# Nanobody designs against a Mycena glycoside hydrolase family 16 protein

The target is a glycoside hydrolase family 16 protein from Mycena.

Target sequence: MRGSIFLSFLTFIILDLSHALKHTTRETCQRLDRITFDDSDSASRAFYSNFIPISPDNSYALTSNGLELYLYKPEGRVTTSDGVNDQLANGATINSTFIFDYGKVTFEVESPTIHGVIVAGIMIGDESEDEIDIEHVCAEPKSWQTNVFVPGPRDPQPLYNTFSSKETVDSITFLHSYSIEVTPENILWSLDGRVVRALPKDQCTRNGFSHYPTHTMRLQLGIWDASKPAGTAKWAGGPIDWDNAPDKITATFKSVAVECP

Starting nanobody, numbered sequentially along the chain: QVQLVESGGRLVQTGGSLRLSCAASGDTFDIRRIGWFRQAPGKEREFVAAISWRLGSTYYADSVAGRFTISRDNAKNTVALQMNSLKPEDTAIYYCAALVSPGGRGIYEYWGQGTQVTVSS

A model of the two together, with the target as the first chain:
Amino acid sequence: MRGSIFLSFLTFIILDLSHALKHTTRETCQRLDRITFDDSDSASRAFYSNFIPISPDNSYALTSNGLELYLYKPEGRVTTSDGVNDQLANGATINSTFIFDYGKVTFEVESPTIHGVIVAGIMIGDESEDEIDIEHVCAEPKSWQTNVFVPGPRDPQPLYNTFSSKETVDSITFLHSYSIEVTPENILWSLDGRVVRALPKDQCTRNGFSHYPTHTMRLQLGIWDASKPAGTAKWAGGPIDWDNAPDKITATFKSVAVECP
Amino acid sequence: QVQLVESGGRLVQTGGSLRLSCAASGDTFDIRRIGWFRQAPGKEREFVAAISWRLGSTYYADSVAGRFTISRDNAKNTVALQMNSLKPEDTAIYYCAALVSPGGRGIYEYWGQGTQVTVSS
């Protein structure tokens, strides 16, 4: 199935099942006591022990305020045409070194209110394309978005919007605690310790295929410029108007913790 | 930002083979999938094949399954589309495209300029 030419329906099924069994037999969740981010040496050691930045070094910093993730105004002129920018700022993308198949990740974050900016803490498969989202669409500061994405074995294009939902918050600019908890039976999203959404596994079936995550995942933190293409910019309330935005746009993560079953 | 450049399109006869290449540059760490799409004259652009950038999983449209093979070569920043048993209906401009994460909406955000494939009878 994955990366293989399909010889027959039987061959496809056997390979897919074997891969799934490998993942479900591993005890992969490792508890992570809360890391509080700041500019101390101990926070720096904790950060680099548990995270691998995959974006350029200038896209983030550990400061007295926390782990700051940045978008910088692009060099030169940014031109807006037909609702999109011709240049995108490079953002920050930081992967955890830890993974789990079942467990709860909790992070604290403050986000900006700049139109066209996305701030996210997502679980992304380390050996799959499984994904569970928490996203701040920074044009809409009184809500946050939750989603699940698990592509089928022959999906020509991912089914992104099937399980999306908007959740209420007083403001994403205030420090709040956000959680994703994955169990064999459901996914729970929480705001400040209160479950606000539950998605049962048995509600994830479409056309005979279960779109429920079954593979190990890692935490990815980020800030991104959603100023193109046109559909993305519209969703993000963008494009970013760099003439009226700060040259450096910042989201601040204050902590991360992992609880295991 | 990601830049994509296609190459390899040319005239071939029915039943022939052709290999297209897509070179990715820029911020390739954000790429989740590279896909090939095609657009024949007077038709809408259609999906052909995709490969997961990190995992190597492949996806094919029914119209090309068994005839086309998408692969990522050893350079990691290049994706190829091997097209065998070509038919006149495969005639199109072929585009590569990148689906990026994490700011994506699950859509292909970056596109190349295209390369023309013509299959004569």

All structures and binding outcomes here come from a structure prediction model, and none is measured in an experiment.

## The CDR3 loop

Design 1 changes G to R at position 103, in the binder's CDR3. The starting nanobody is the first template, meaning the best design so far, and the model cannot place it reliably, so G103 has no known partners. The edit is predicted to leave binding about the same. The arginine version has no settled position on the target either.

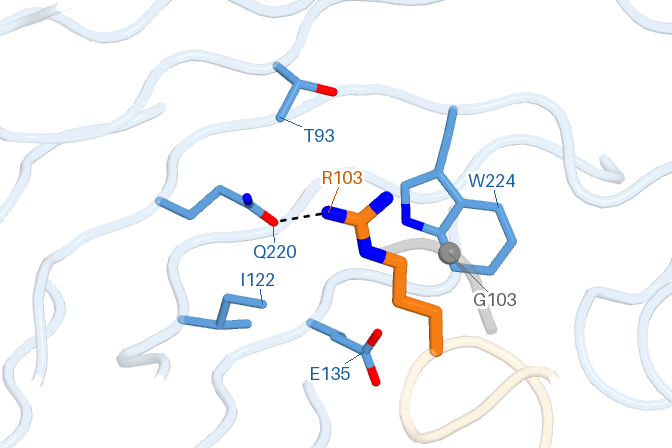
G to R at position 103, with the old side chain gray, the new one orange, and target residues including E135 and W224 blue. The close-ups each come from a single predicted structure, whose polar contacts are dashed; some don't hold up in repeat predictions, and the text doesn't count them.

Design 2 makes two CDR3 edits, R to K at position 105 and G to P at position 106, again with no earlier contacts to go on. Predicted binding hardly changes, and the template stays. K105 lies against target Y160 and W235, and P106 against target F149 and Y160, so merely reaching these aromatic rings seems insufficient.

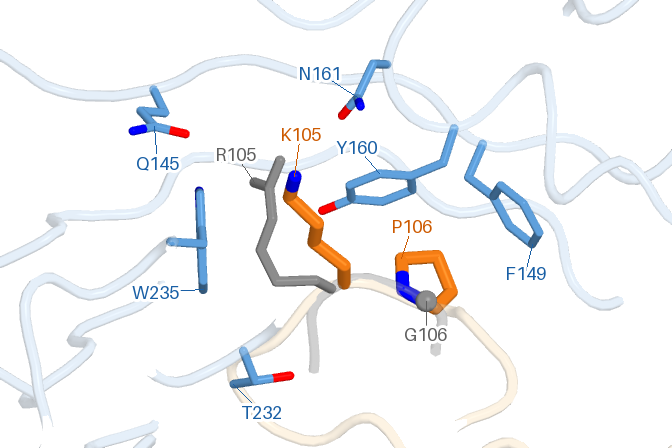
R to K at position 105 and G to P at position 106, with target F149, Y160 and W235.

Design 3 combines P to R at position 102 with R to P at position 105, both in the still unplaced CDR3. It is predicted to bind more tightly and becomes the template. R102 rests on target W224, and P105 on target G231. Proline restricts the backbone, so moving it may shape the loop to fit, while arginine can lie along a tryptophan ring. Neither edit can be credited alone.

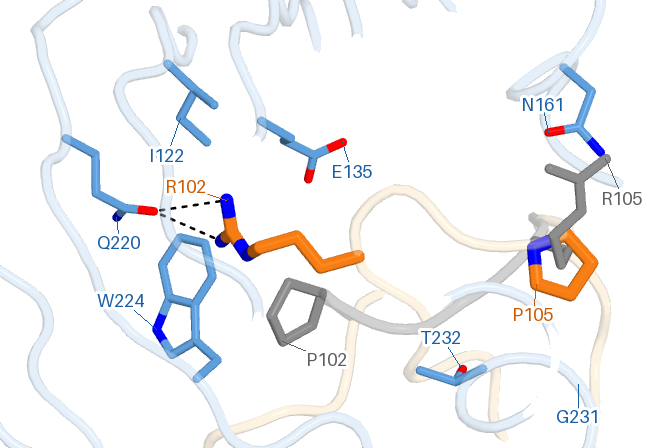
P to R at position 102 and R to P at position 105, with the old binder laid onto the new pose beside target N161, W224 and G231.

## CDR2 and the target's acidic loop

Design 4 changes L to F at position 55, where the leucine sits against target loop residues E127, S128 and E129. The edit is predicted to be harmless but is not kept. Phenylalanine meets the same residues, and this polar stretch probably offers little to a larger hydrophobic group.

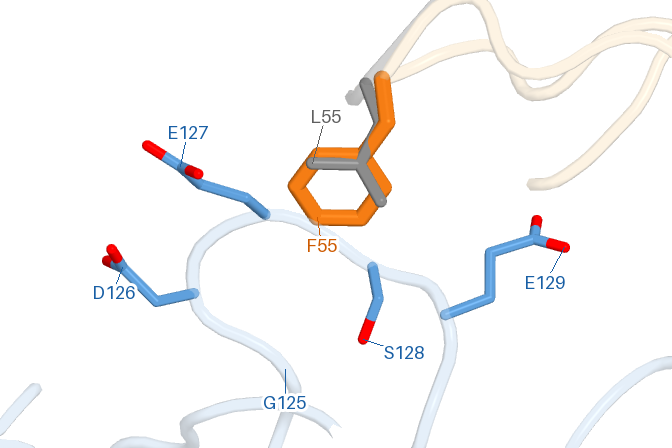
L to F at position 55, with target E127, S128 and E129.

In design 5 the edit is Y to I at position 59. The tyrosine hydrogen bonds to target E129 and touches target P153. Binding is predicted to hold steady, and the template stands. Isoleucine cannot make that bond but contacts target P153 and R154. Binder R33 gains a hydrogen bond to the backbone of target D155, while binder E109 loses one to that of target G231, so the changes may cancel.

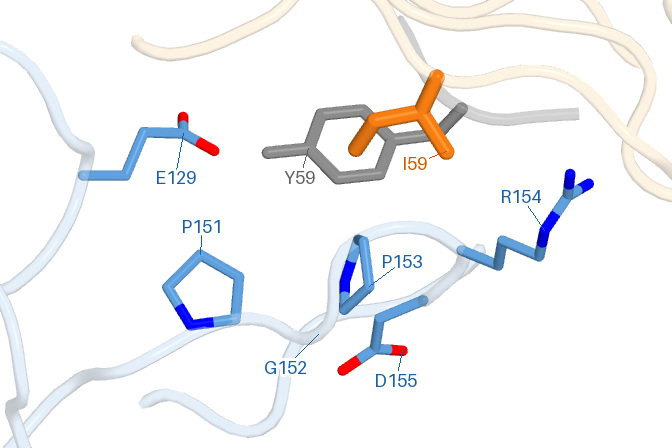
Y to I at position 59, with target E129, P153 and R154.

Design 6 changes S to E at position 52, replacing a small side chain that lies against target E129. This is predicted to diminish binding, and serine stays. The model no longer places the binder reliably. A longer, negatively charged side chain would plausibly crowd and repel the target's glutamate.

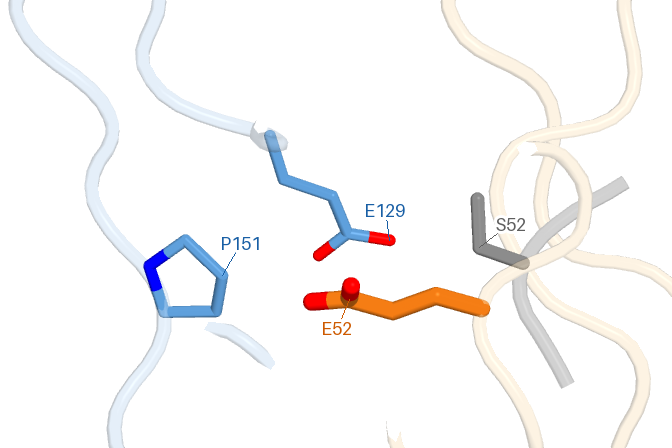
S to E at position 52, with target E129 and P151.

## CDR2 together with CDR3

Design 7 pairs L to S at position 55 with L to R at position 99. L55 covers target E127 through E129, and L99 touches target P158 and Y160. The pair is predicted to be harmful and is dropped. No dependable binding arrangement remains. Lost coverage of the loop or a new charge against nonpolar rings could be responsible.

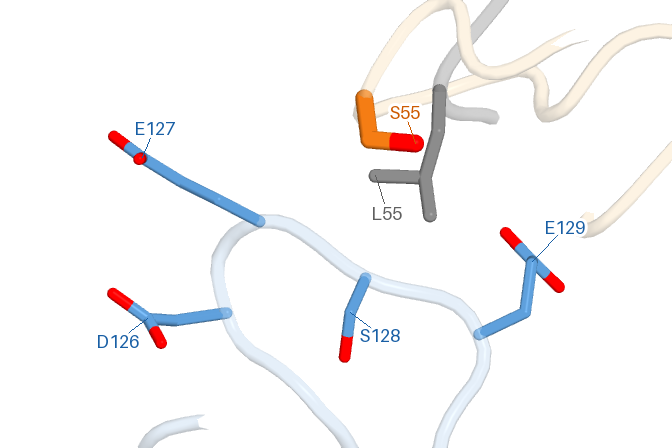
L to S at position 55, with target D126 through E129.

Design 8 combines L to F at position 55, on that same target loop, with G to D at position 106, where glycine only grazes target Q157, P158 and Y160. It is predicted to bind more weakly and is set aside. Its position on the target becomes uncertain. Since the phenylalanine alone is harmless in this template, suspicion falls on the aspartate, which adds bulk and charge and limits backbone freedom.

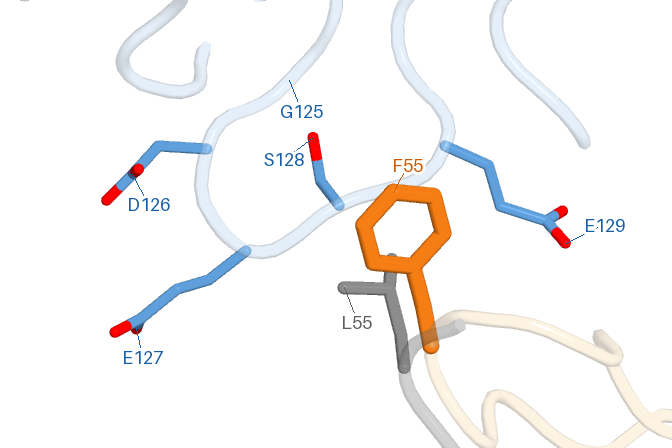
L to F at position 55, with target G125 through E129.

Design 9 changes R to S at position 102 and G to A at position 106. R102 leans on target W224, and G106 brushes target Q157, P158 and Y160. Together the edits are predicted to diminish binding, so neither is kept. The new contacts cannot be read with confidence. Serine may be too short to cover the tryptophan, or even a methyl group at position 106 may disturb this loop.

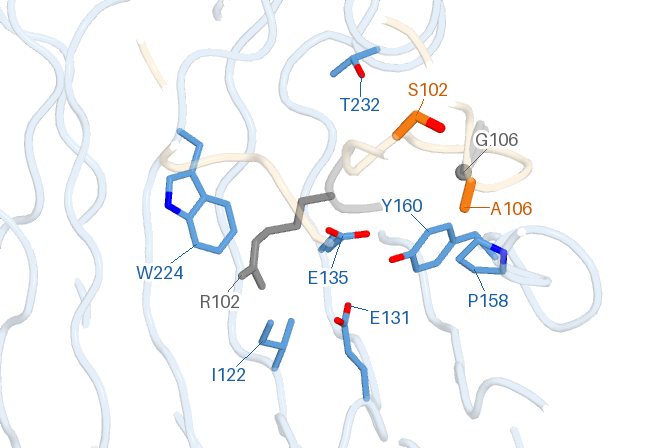
R to S at position 102 and G to A at position 106, laid onto the earlier design's pose beside target P158, Y160 and W224.

## CDR1

Design 10 changes R to Y at position 33. The arginine forms a salt bridge with target E129 and touches target P158. The edit is predicted to boost binding greatly, and this design becomes the template. Y33 lies against target F149 and P156, an aromatic and proline surface that probably suits a ring better than a charge. Nearby, binder S57 now contacts and hydrogen bonds to target E129, while binder Y59 gives up its bond to that glutamate and reaches target R154. Binder F47 loses touch with target P156. The glutamate thus keeps polar partners, which may soften the loss of the salt bridge.

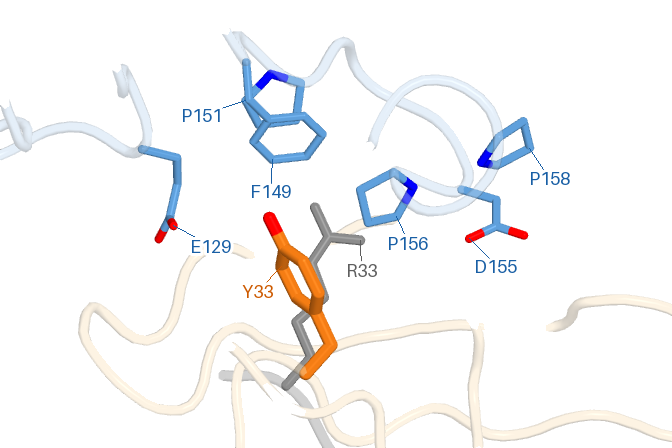
R to Y at position 33, with target E129, F149, P156 and P158.

## Around the target's W224 and W235

Design 11 changes G to L at position 104, where the binder's backbone hydrogen bonds to target N161. The model predicts that it binds more weakly, and glycine stays. Leucine reaches target G231, T232 and W235, but the backbone bond is gone. Binder D27 loses its salt bridge to target K228, binder R32 leaves target Y160, and binder R54 leaves target I124. New contacts from binder Q1 to target K228 and from R32 to target E129 apparently do not compensate. The added bulk may shift the whole binder.

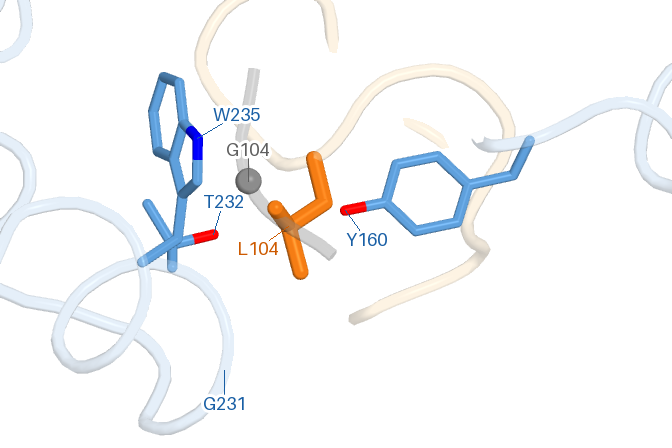
G to L at position 104, with target G231, T232 and W235.

Design 12 joins R to V at position 32, in CDR1, with G to P at position 103. R32 forms a salt bridge with target E131 and touches target F149 and Y160, while G103 skims target E135, Y160, W224 and W235. The pair is predicted to be harmless, and the template is unchanged. V32 makes no lasting contact, but P103 settles against target E135, W224 and W235. Binder R102 leaves W224 to take over the E131 salt bridge, and binder S101 hydrogen bonds to target T232. CDR3 may be making up for what CDR1 loses.

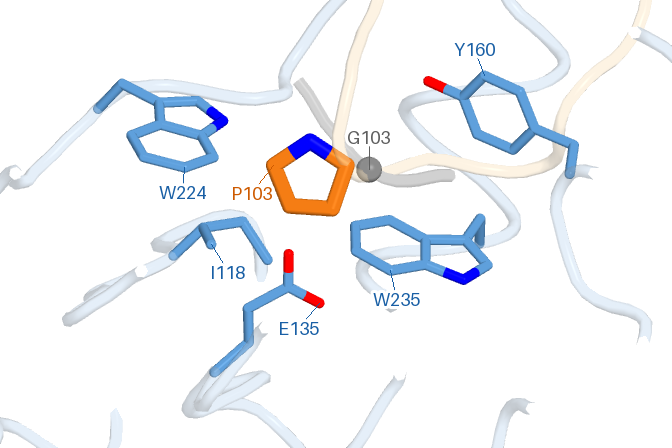
G to P at position 103, with target E135, W224 and W235.

In design 13 the edit is R to L at position 102, where arginine rests on target W224. It is predicted to bind about as tightly and is not adopted. Leucine keeps that contact and adds target A226, suggesting that nonpolar bulk can serve here without a positive charge.

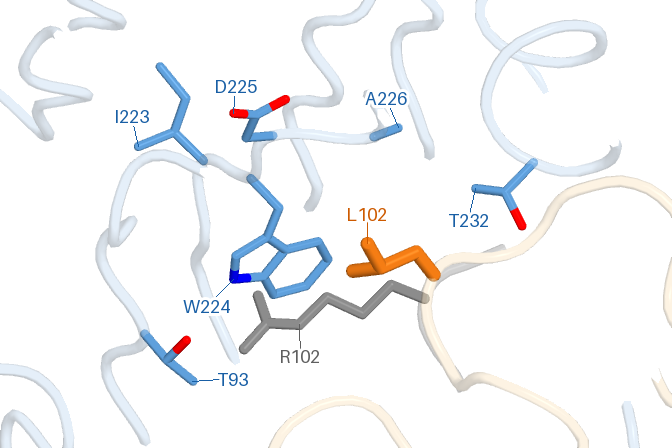
R to L at position 102, with target W224 and A226.

## The target loops around E129, P153 and K228

Design 14 combines R to K at position 32 with L to F at position 55. R32 pairs with target E131 and lies on target F149 and Y160, while L55 covers target E127 through E129. The combination is predicted to be harmful and is dropped. K32 forms salt bridges with target E129 and E131 and keeps Y160 but loses F149. F55 extends to target D126, and binder Y33 gains contact with E129. Binder R54, however, loses target I124 and its hydrogen bond to the backbone of target G125. These losses may outweigh the extra charge pairing, though neither edit is isolated in this template.

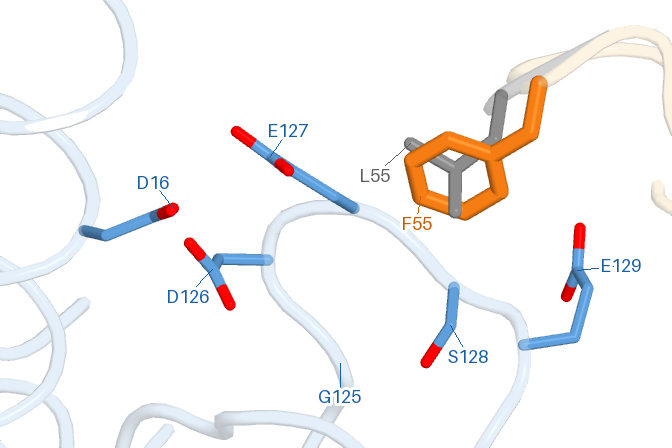
L to F at position 55, with target D126, E127, S128 and E129.

Design 15 changes T to I at position 28 and Y to T at position 110. T28, in CDR1, has no consistent partner, and Y110, in CDR3, touches target P229. The edits are predicted to be harmless but are not carried forward. Neither new residue holds a contact, and binder E109 loses a hydrogen bond to target T232. The contacts do not explain why these losses cost so little.

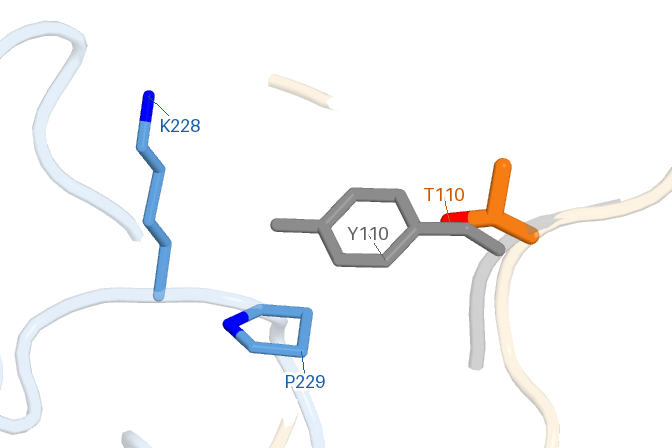
Y to T at position 110, with target K228 and P229.

Design 16 pairs D to E at position 27 with Y to W at position 59. D27 forms a salt bridge with target K228, and Y59 lies across target P151, P153, R154 and P156. Predicted binding is about level, so the template stays. E27 keeps the bridge and adds target L88. W59 keeps the tyrosine's partners, touches target E129 and hydrogen bonds to the backbone of target G152. Binder Q1, F47 and A50 also gain contacts, while binder R32 loses target Y160. A wider footprint alone does not appear to help.

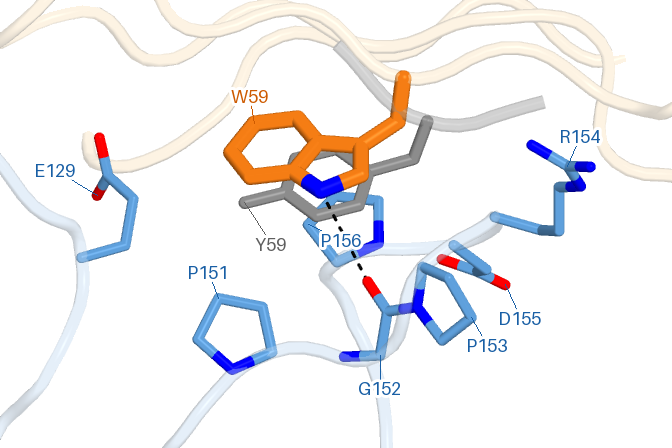
Y to W at position 59, with target E129, P151, G152, P153, R154 and P156.

## The whole interface

The best design overall is design 10, which carries R to Y at position 33, P to R at position 102 and R to P at position 105. It is predicted to bind far more tightly than the starting nanobody, with moderate confidence in the modelled interface.

Final sequence: QVQLVESGGRLVQTGGSLRLSCAASGDTFDIRYIGWFRQAPGKEREFVAAISWRLGSTYYADSVAGRFTISRDNAKNTVALQMNSLKPEDTAIYYCAALVSRGGPGIYEYWGQGTQVTVSS

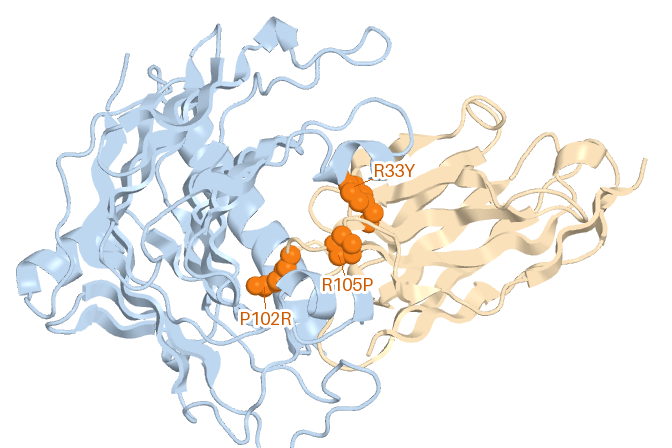
The final complex, with the target pale blue, the binder pale orange and the side chains that differ from the start as orange spheres.

The predictions most clearly favor tyrosine at binder position 33, its ring against target F149 and P156. Around it, binder S52 and S57 offer small hydroxyl side chains to target E129, R54 and L55 hold the same target loop, and Y59 covers the proline-rich stretch from target P151 to P156. Binder D27, R32 and D62 form salt bridges with target K228, E131 and R154, respectively. Position 59 tolerates other bulky side chains without a predicted gain.

In CDR3, the predictions favor proline at position 105 together with a side chain at 102 large enough to cover target W224, either arginine or leucine. Backbone hydrogen bonds run from binder G104 and P105 to target N161 and from binder G106 to target Q157. Both glycines are worth keeping, although the evidence for G106 comes only from paired edits, and a pair including proline there is neutral in the starting nanobody.

The predictions disfavor glutamate at position 52 and leucine's bulk at 104. Paired edits also suggest caution with lysine at 32, serine at 55 or 102, and arginine at 99. Overall, this target appears to want rings against its aromatic and proline surfaces, small neutral hydrogen bond donors beside its E129, and a CDR3 whose backbone can lie close.